# Fitting a nanobody to a VapB-type antitoxin

This site on a VapB-type antitoxin from Acidilobales posed a mixed chemical problem. Its helices presented aliphatic and aromatic side chains with charged residues nearby, while a short loop exposed polar backbone. A binder covering such a surface has to fit the greasy parts and also replace the hydrogen bonds that polar groups lose when water is pushed away.

Target sequence: MSNKVKVRSKEIEINDEVLLKIRKYANTEMTLDELAKELNLEGWEEAYEFVKKVPAWLLRSYSQRLVH

Starting nanobody (VHH): EVQLVESGGGLVEAGGSLRLSCVASGLTLSRYDVAWFRQVPGQEREFVSHIDPHDGSTYYADSVKGRFTISRDNAKNAMYLQMNELKPDDTAVYYCAAGNVIGNLYYVPEAYKFWGQGTQVTVSS

The predicted pose of the binder on its target:
């Protein structure tokens, strides 16, 4: 199980702060541009790659959190 | 204000075709995951089709593969569902949906923030 996601040449650790940003993105109309700024990524394209690579263990836990 | 408005539903004989449209206002569809769902009264919403906003790849429920085609027109801020070879089992209210999908959760209704009001499709035998 890995708490890190690679985007291009960058590596993003998924800690509690990042999890809150992912949850905000999923549950609001937050744009990929805004998420990129939150994660210090270069543009919406990098944020998009990040959200597509979210680990499977996080997806399972996250599905439960979507209800709340 | 965000609105998704479906149109193109109606009554059609089995074997026939319909084209559904979804026009958005208040958001730019090309920036979101967009999908069609359908629902029969008393049942949960069923995934029909999805377009990935980044690479434009499309996904279909097994029950509609080869018969339905999802597409979009970014200039018109619209999404479409071409439904061919319609069967009575395709009878449902069809919903347009948009949202911020994480990972591979494109088939889960809860992943979509914005929904249209639905358009009825009725397929007679």
């Amino acid at each position: 199980m890995s708490n890190k996601v690679k985007v291009r040449s960058k590596e993003i650790e998924i800690n509690d702060e990042v999890l809150l940003k992912i949850r905000k993105y999923a549950n609001t109309e937050m744009t990929l541009d805004e998420l990129a700024k939150e994660l210090n990524l270069e543009g919406w394209e990098e944020a998009y790659e990040f959200v597509k690579k979210v680990p499977a263990w996080l997806l399972r836990s996250y599905s439960q959190r979507l209800v709340h | 204000e965000v609105q998704l408005v479906e149109s193109g539903g109606g009554l059609v004989e089995a074997g026939g075709s319909l084209r559904l449209s979804c026009v958005a206002s208040g958001l730019t569809l090309s920036r979101y995951d967009v999908a069609w769902f359908r629902q029969v009264p008393g049942q949960e919403r069923e995934f029909v089709s999805h377009i990935d906003p980044h690479d434009g790849s499309t996904y279909y429920a097994d029950s509609v593969k080869g018969r339905f085609t999802i597409s979009r027109d970014n200039a018109k801020n619209a999404m479409y569902l071409q439904m061919n070879e319609l069967k009575p089992d395709d009878t449902a209210v069809y919903y347009c949906a948009a949202g911020n999908v994480i990972g591979n959760l494109y088939y889960v209704p809860e992943a979509y923030k914005f929904w249209g009001q639905g358009t009825q499709v009725t397929v007679s035998s």

All structures and binding effects described here were predicted by computation, not measured. Numbering runs sequentially along each chain and follows no antibody scheme.

In the starting model, the binder's CDR3 placed Asn100 against the target loop and Ile102 among hydrophobic helix residues. CDR2 lay over target Trp44, Tyr48 and Lys52, and CDR1 reached target Glu29 and Asp33. Each trial was made from, and compared with, the best design so far, called the current lead.

## Trial 1: N100Y and L105F

The N100Y and L105F variant ranked far lower than the starting design. Binder Asn100 had hydrogen-bonded to the backbone of target Tyr25, Thr28 and Met30, while binder Leu105 had rested on target Leu59 and Tyr62. No reliable pose emerged, so it was only an inference that tyrosine could not reproduce the amide's bonds.

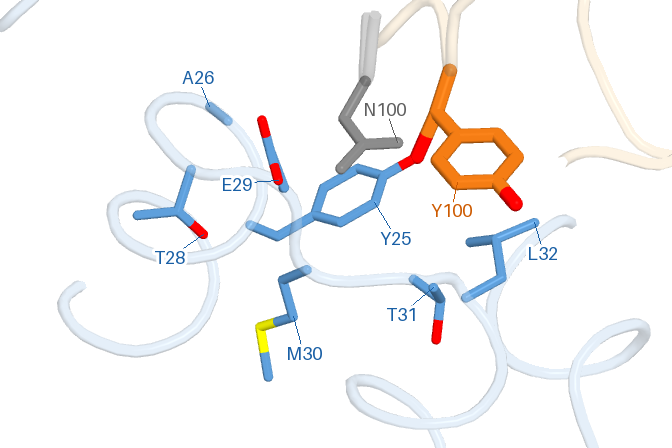
N100Y is shown with the old side chain in gray, the new one in orange and target residues, including Tyr25, Thr28 and Met30, in blue. Only one of the repeated predictions is pictured each time, with dashes for its possible hydrogen bonds; the discussion ignores those that don't recur across predictions.

## Trial 2: H54F and N100L

Combining H54F with N100L ranked far worse. Binder His54 had lain against target Trp44 and Tyr48, but the variant's contacts were uncertain. Leucine is close to asparagine in size and has no hydrogen-bonding side chain, which made position 100 a plausible cause.

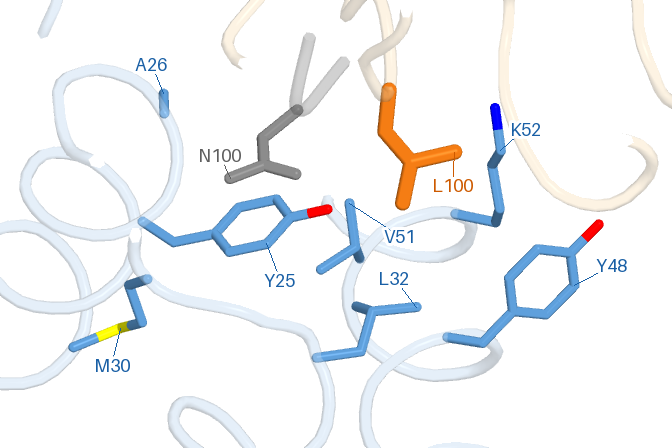
N100L appears with target Tyr25, Ala26, Met30 and Tyr48.

## Trial 3: H54P and N100L

With H54P and N100L, the design ranked far lower and could not be placed confidently. Besides the loss of the amide at binder position 100, proline removed an aromatic ring from CDR2 and restricted its backbone. Either substitution could have hurt.

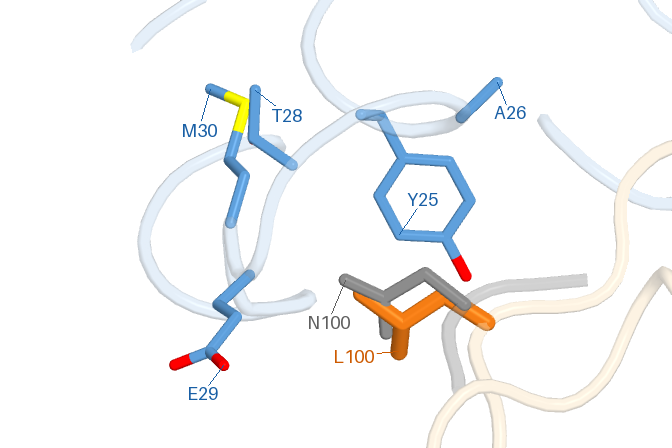
N100L is drawn beside target Tyr25, Thr28, Glu29 and Met30.

## Trial 4: I102F and G103L

I102F plus G103L ranked far worse. Binder Ile102 had nestled among target Ile22, Tyr25, Ala26, Val51, Val54 and Leu59, and binder Gly103 had used its backbone to hydrogen-bond with target Val51 and Lys52. Enlarging both may have crowded this close approach, though there was no dependable model to confirm it.

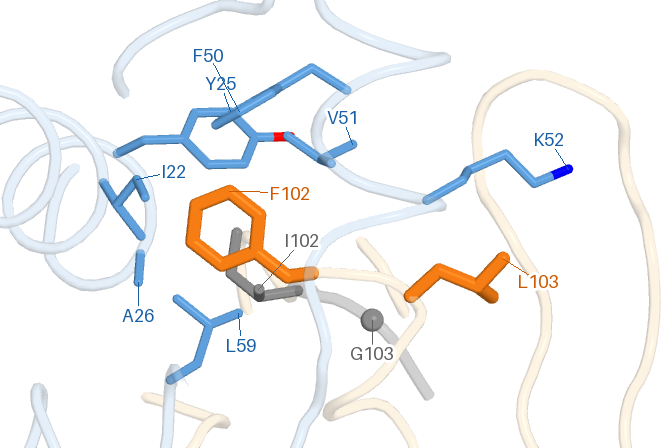
I102F and G103L are shown with target Ile22, Tyr25, Val51 and Leu59.

## Trial 5: R31T and P53D

The substitutions R31T and P53D ranked far lower. Threonine could not keep the salt bridge from binder Arg31 to target Asp33. Binder Pro53 had made no consistent contact, but it may have helped shape CDR2. The binding mode was unresolved.

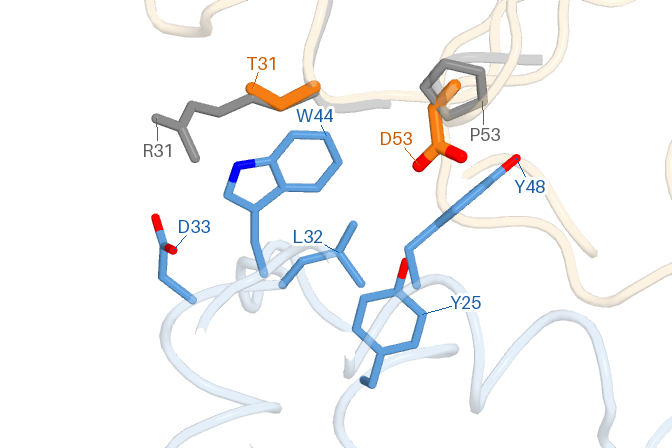
R31T and P53D are overlaid on the earlier design's pose, with target Asp33, Trp44 and Tyr48.

## Trial 6: N100S and I102V

N100S with I102V ranked worse. Each substitution kept its position's polar or hydrophobic character while shortening the side chain. The pose was uncertain, but serine may have fallen short of the target loop, and valine may have underfilled the hydrophobic patch.

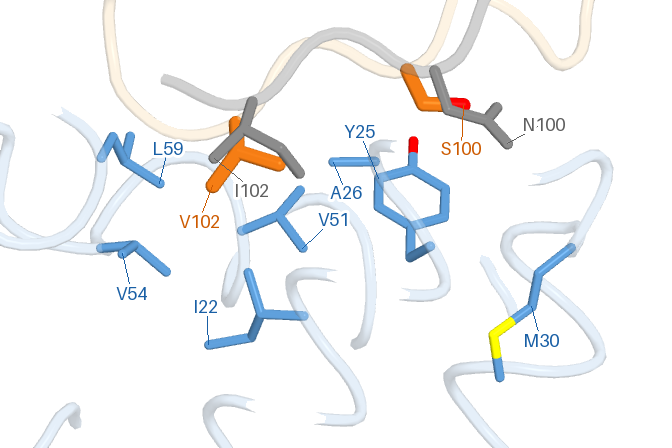
I102V and N100S appear with target Ile22, Tyr25, Met30 and Leu59.

## Trial 7: I102T and N104Y

Introducing I102T and N104Y gave a design that ranked far lower, without a trustworthy pose. Threonine brought a hydroxyl to a position surrounded by nonpolar target groups, a likely penalty. Binder Asn104 had no stable contact to lose, and the tyrosine's effect was unknown.

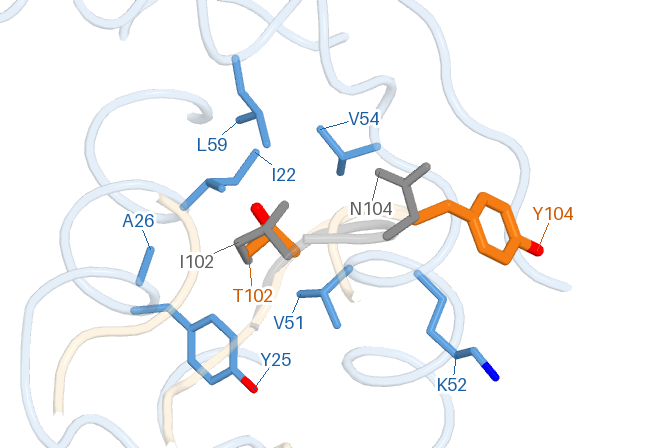
I102T and N104Y are drawn with target Ile22, Val51, Lys52 and Leu59.

## Trial 8: I102D and F114H

The pair I102D and F114H ranked far worse. Binder Phe114 had leaned on target Glu29, and the new contacts could not be established. Aspartate at binder position 102 was the stronger suspect, since burying a charge among hydrophobic residues strips away its water with little in return.

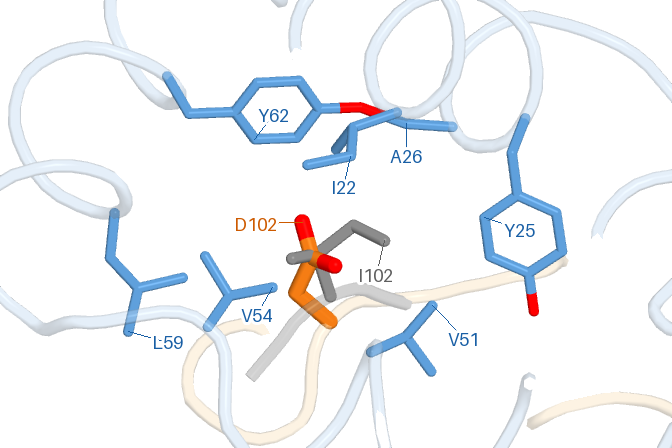
I102D is laid onto the earlier design's pose, with target Ile22, Val51, Val54 and Leu59.

## Trial 9: Y32K and N100R

Y32K together with N100R ranked higher and replaced the starting design as the current lead. Binder Tyr32 had hydrogen-bonded to the backbone of target Glu29, whereas Lys32 formed a salt bridge with its carboxylate. Binder Arg100 kept the bonds to the backbone of target Tyr25, Thr28 and Met30, and extended its packing from Tyr25 to Ala26 and Glu29. A further hydrogen bond to Tyr25 disappeared, as did binder Phe114's contact with Glu29.

Position 100 therefore had room for a long side chain. Arginine probably suited it by combining hydrogen-bond donors with a flexible stalk that could pack, although the gain belonged to the pair.

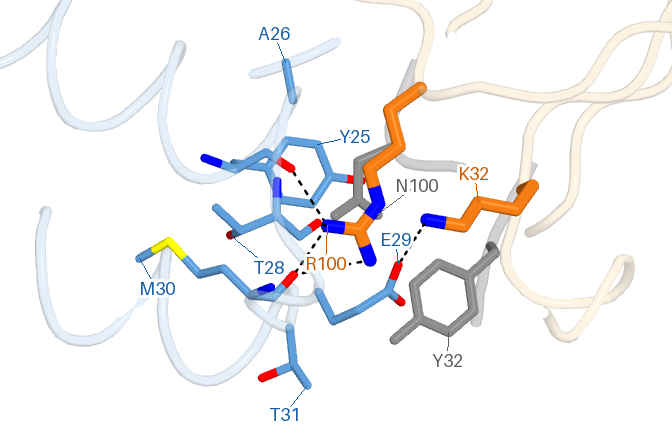
N100R and Y32K are shown with target Tyr25, Thr28, Glu29 and Met30.

## Trial 10: I102M and A111L

Adding I102M and A111L ranked lower than the current lead. Binder Met102 still touched target Ile22, Ala26 and Leu59 but lost Tyr25, Val51 and Val54, suggesting that shape mattered as well as hydrophobicity. Binder Leu111, like the alanine before it, found no lasting partner, and binder Arg100 stopped packing against target Glu29.

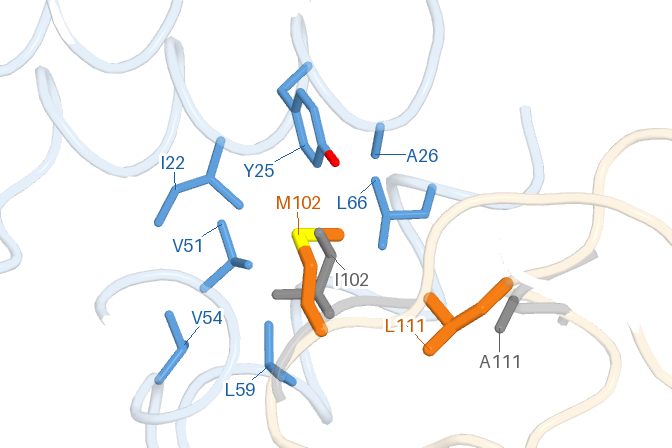
I102M and A111L appear with target Ile22, Ala26, Leu59 and Leu66.

## Trial 11: A111F and K113R

A111F and K113R ranked better, and both were carried forward. Binder Phe111 reached target Val67, which alanine had not. Binder Arg113 retained the lysine's hydrogen bond to the backbone of target Asn27 and also packed against that residue. The added contact surface was a reasonable explanation, with neither substitution isolated.

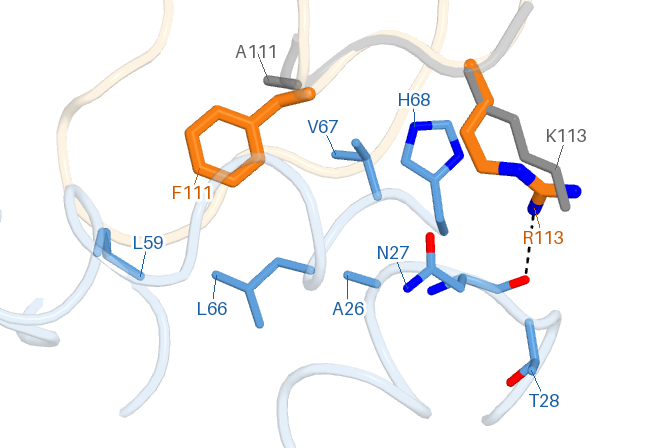
K113R and A111F are drawn with target Asn27, Leu66 and Val67.

## Trial 12: D52Y and H54F

The design carrying D52Y and H54F ranked higher and became the current lead. Binder Asp52 had formed a salt bridge with target Lys52 and had both packed against and hydrogen-bonded to target Tyr48. Tyr52 exchanged those interactions for packing against Lys52. Binder Phe54 covered target Leu32, Trp44 and Tyr48, as histidine had in the preceding lead, and binder Pro53 now met Tyr48.

This aromatic patch may have favored nonpolar coverage over polar bonds that compete with water. H54F had also appeared in trial 2, which pointed toward N100L as the problem there, although the backgrounds differed.

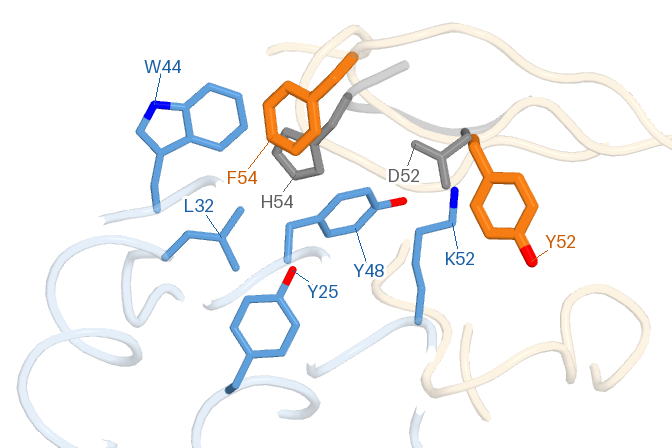
H54F and D52Y are shown with target Leu32, Trp44, Tyr48 and Lys52.

## Trial 13: R100N and I102F

R100N paired with I102F ranked far worse, and no convincing complex was predicted. The reversion removed the arginine lying along the target loop, but asparagine had served there in the starting design. Suspicion thus fell more on binder Phe102, whose rigid ring may not have fitted between target Ile22, Val54 and Leu59.

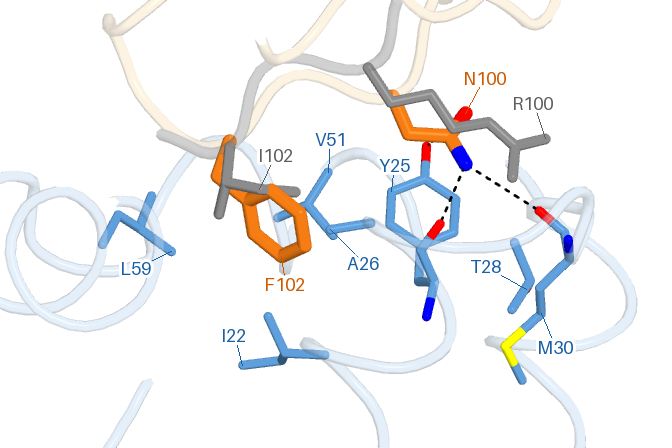
I102F and R100N appear with target Ile22, Tyr25, Met30 and Leu59.

## Trial 14: G103E and R113G

After G103E and R113G, the variant ranked far lower. In the current lead, binder Gly103 bonded backbone to backbone with target Val51, while binder Arg113 touched target Asn27 and had acquired a salt bridge to Glu29. The new pose was unreliable, but plausible costs were the missing arginine side chain and a bulky charge where the backbones met.

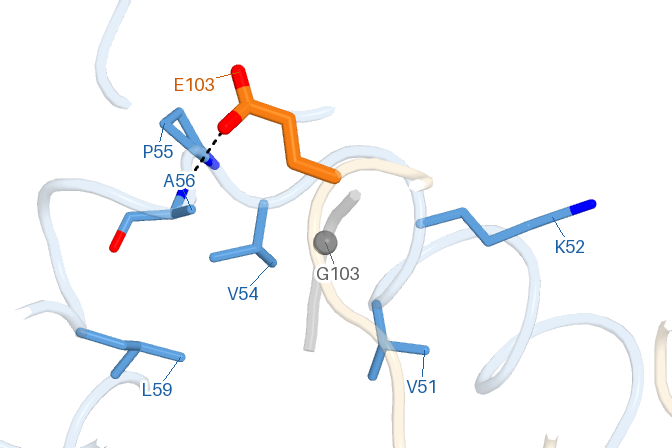
G103E is drawn with target Val51, Lys52, Val54 and Ala56.

## Trial 15: D33E and P53L

D33E with P53L ranked far worse. Binder Glu33 gained a hydrogen bond to target Tyr48, where aspartate had made no steady contact. Binder Leu53 kept the proline's packing against Tyr48 and added a bond from its own backbone, and binder Asp55 gained a salt bridge with target Lys52. These added contacts did not explain the drop.

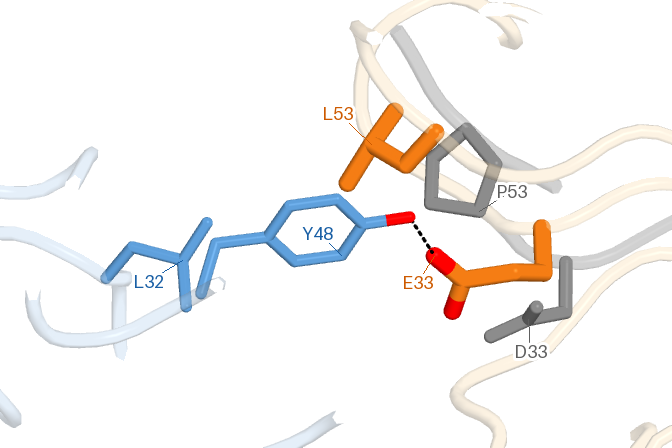
P53L and D33E are shown with target Leu32 and Tyr48.

## Trial 16: G103D and L105W

The G103D and L105W combination ranked far lower. Binder Asp103 preserved the backbone bond to target Val51, packed against Val54, Pro55 and Ala56, and hydrogen-bonded to the Ala56 backbone. Binder Trp105 also lay on Ala56, giving up leucine's contact with target Leu59. Meanwhile, binder Phe111 lost target Val67, and binder Arg113 lost its salt bridge to target Glu29. Accommodating the larger residues may have shifted the rest of CDR3.

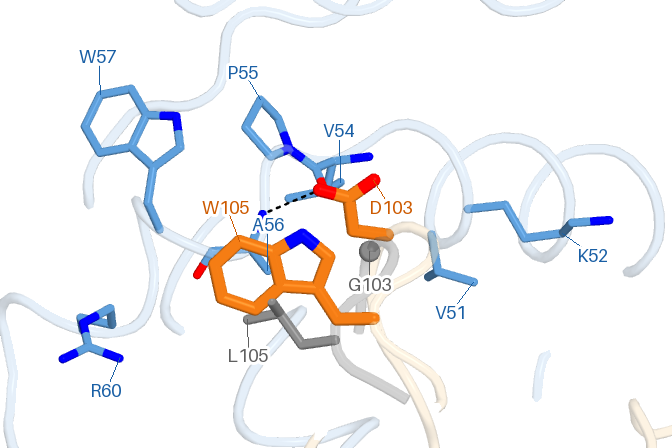
G103D and L105W appear with target Val51, Val54, Pro55 and Ala56.

## Trial 17: Y52D and R100L

Y52D alongside R100L ranked far worse and left the binder's placement in doubt. Binder Tyr52 had packed against target Lys52, though aspartate had been workable there earlier. Leucine at binder position 100 again offered no side-chain donors to the target backbone, probably the greater loss.

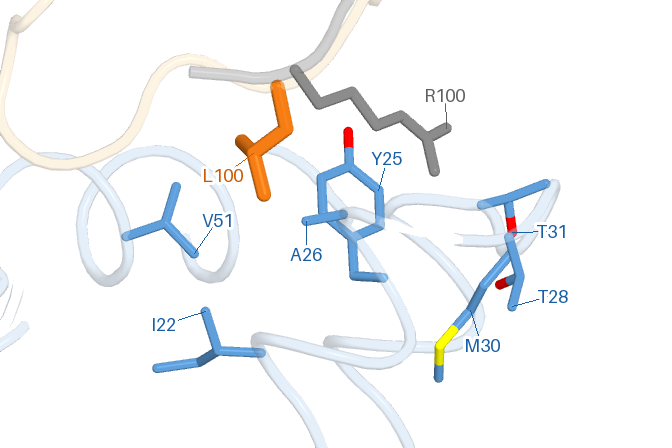
R100L is drawn with target Tyr25, Ala26, Thr28 and Met30.

## Trial 18: D33E and N104K

With D33E and N104K, the design ranked lower. As in trial 15, binder Glu33 bonded to target Tyr48 and binder Asp55 paired with target Lys52. Binder Asn104 had only grazed target Lys52 and Ala56, and its lysine replacement brushed Lys52 alone. Like charges may have repelled, but the contacts gave no clear explanation.

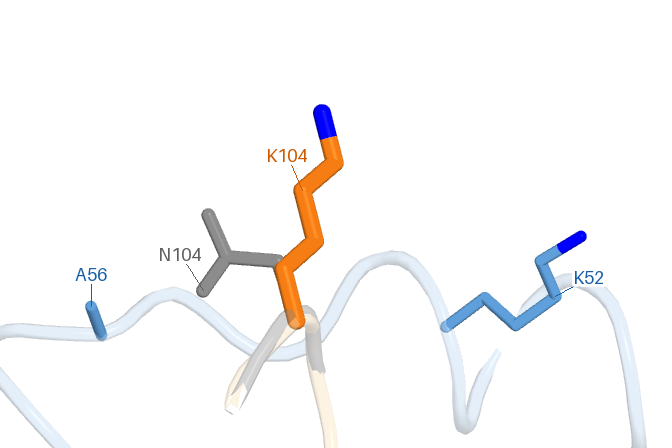
N104K is shown with target Lys52 and Ala56.

## Trial 19: L105P and E110M

L105P plus E110M ranked far worse. Binder Pro105 kept the contact with target Leu59. Binder Met110 met target Ser63, whereas glutamate had touched Val67, and binder Phe111 lost Val67 too. Either proline's backbone constraint or the methionine could have repositioned this part of CDR3.

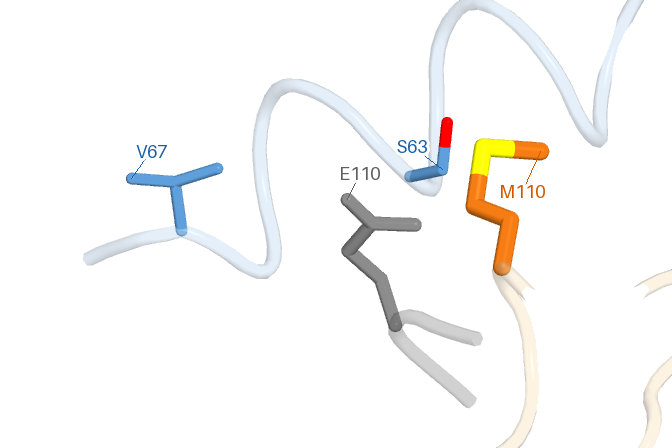
E110M appears with target Ser63 and Val67.

## What this target wants from a binder

The best design came from trial 12 and carried Y32K, D52Y, H54F, N100R, A111F and K113R. It ranked far higher than the start, and its interface was predicted with confidence.

Final sequence: EVQLVESGGGLVEAGGSLRLSCVASGLTLSRKDVAWFRQVPGQEREFVSHIYPFDGSTYYADSVKGRFTISRDNAKNAMYLQMNELKPDDTAVYYCAAGRVIGNLYYVPEFYRFWGQGTQVTVSS

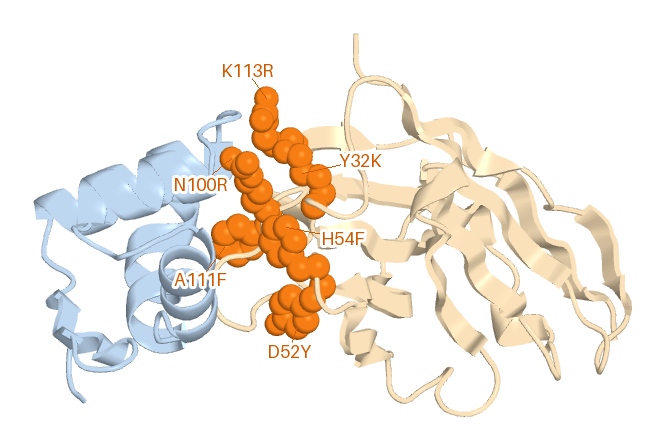
The whole final complex is shown with the target in pale blue, the binder in pale orange and the side chains that differ from the start as orange spheres.

Because substitutions came in pairs, the preferences at single positions remained inferences. In the binder's CDR3, the predictions favored a hydrogen-bond donor at position 100 that could reach the backbone of target Tyr25, Thr28 and Met30, with arginine in the best design. They also favored isoleucine at binder position 102 for the hydrophobic patch, glycine at 103 beside target Val51, and leucine at 105 against target Leu59.

Around that core, the favored binder placed positive Lys32 and Arg113 by target Glu29, and Glu110 and Phe111 against target Val67. Its aromatic Tyr52 and Phe54, with Pro53 between them, covered target Leu32, Trp44, Tyr48 and Lys52.

The predictions disfavored designs with leucine, tyrosine or serine at binder position 100, and those with any tested replacement of binder Pro53, Ile102, Gly103 or Leu105. Extra contacts alone were a poor guide to predicted binding, since several variants gained hydrogen bonds or a salt bridge and still ranked lower.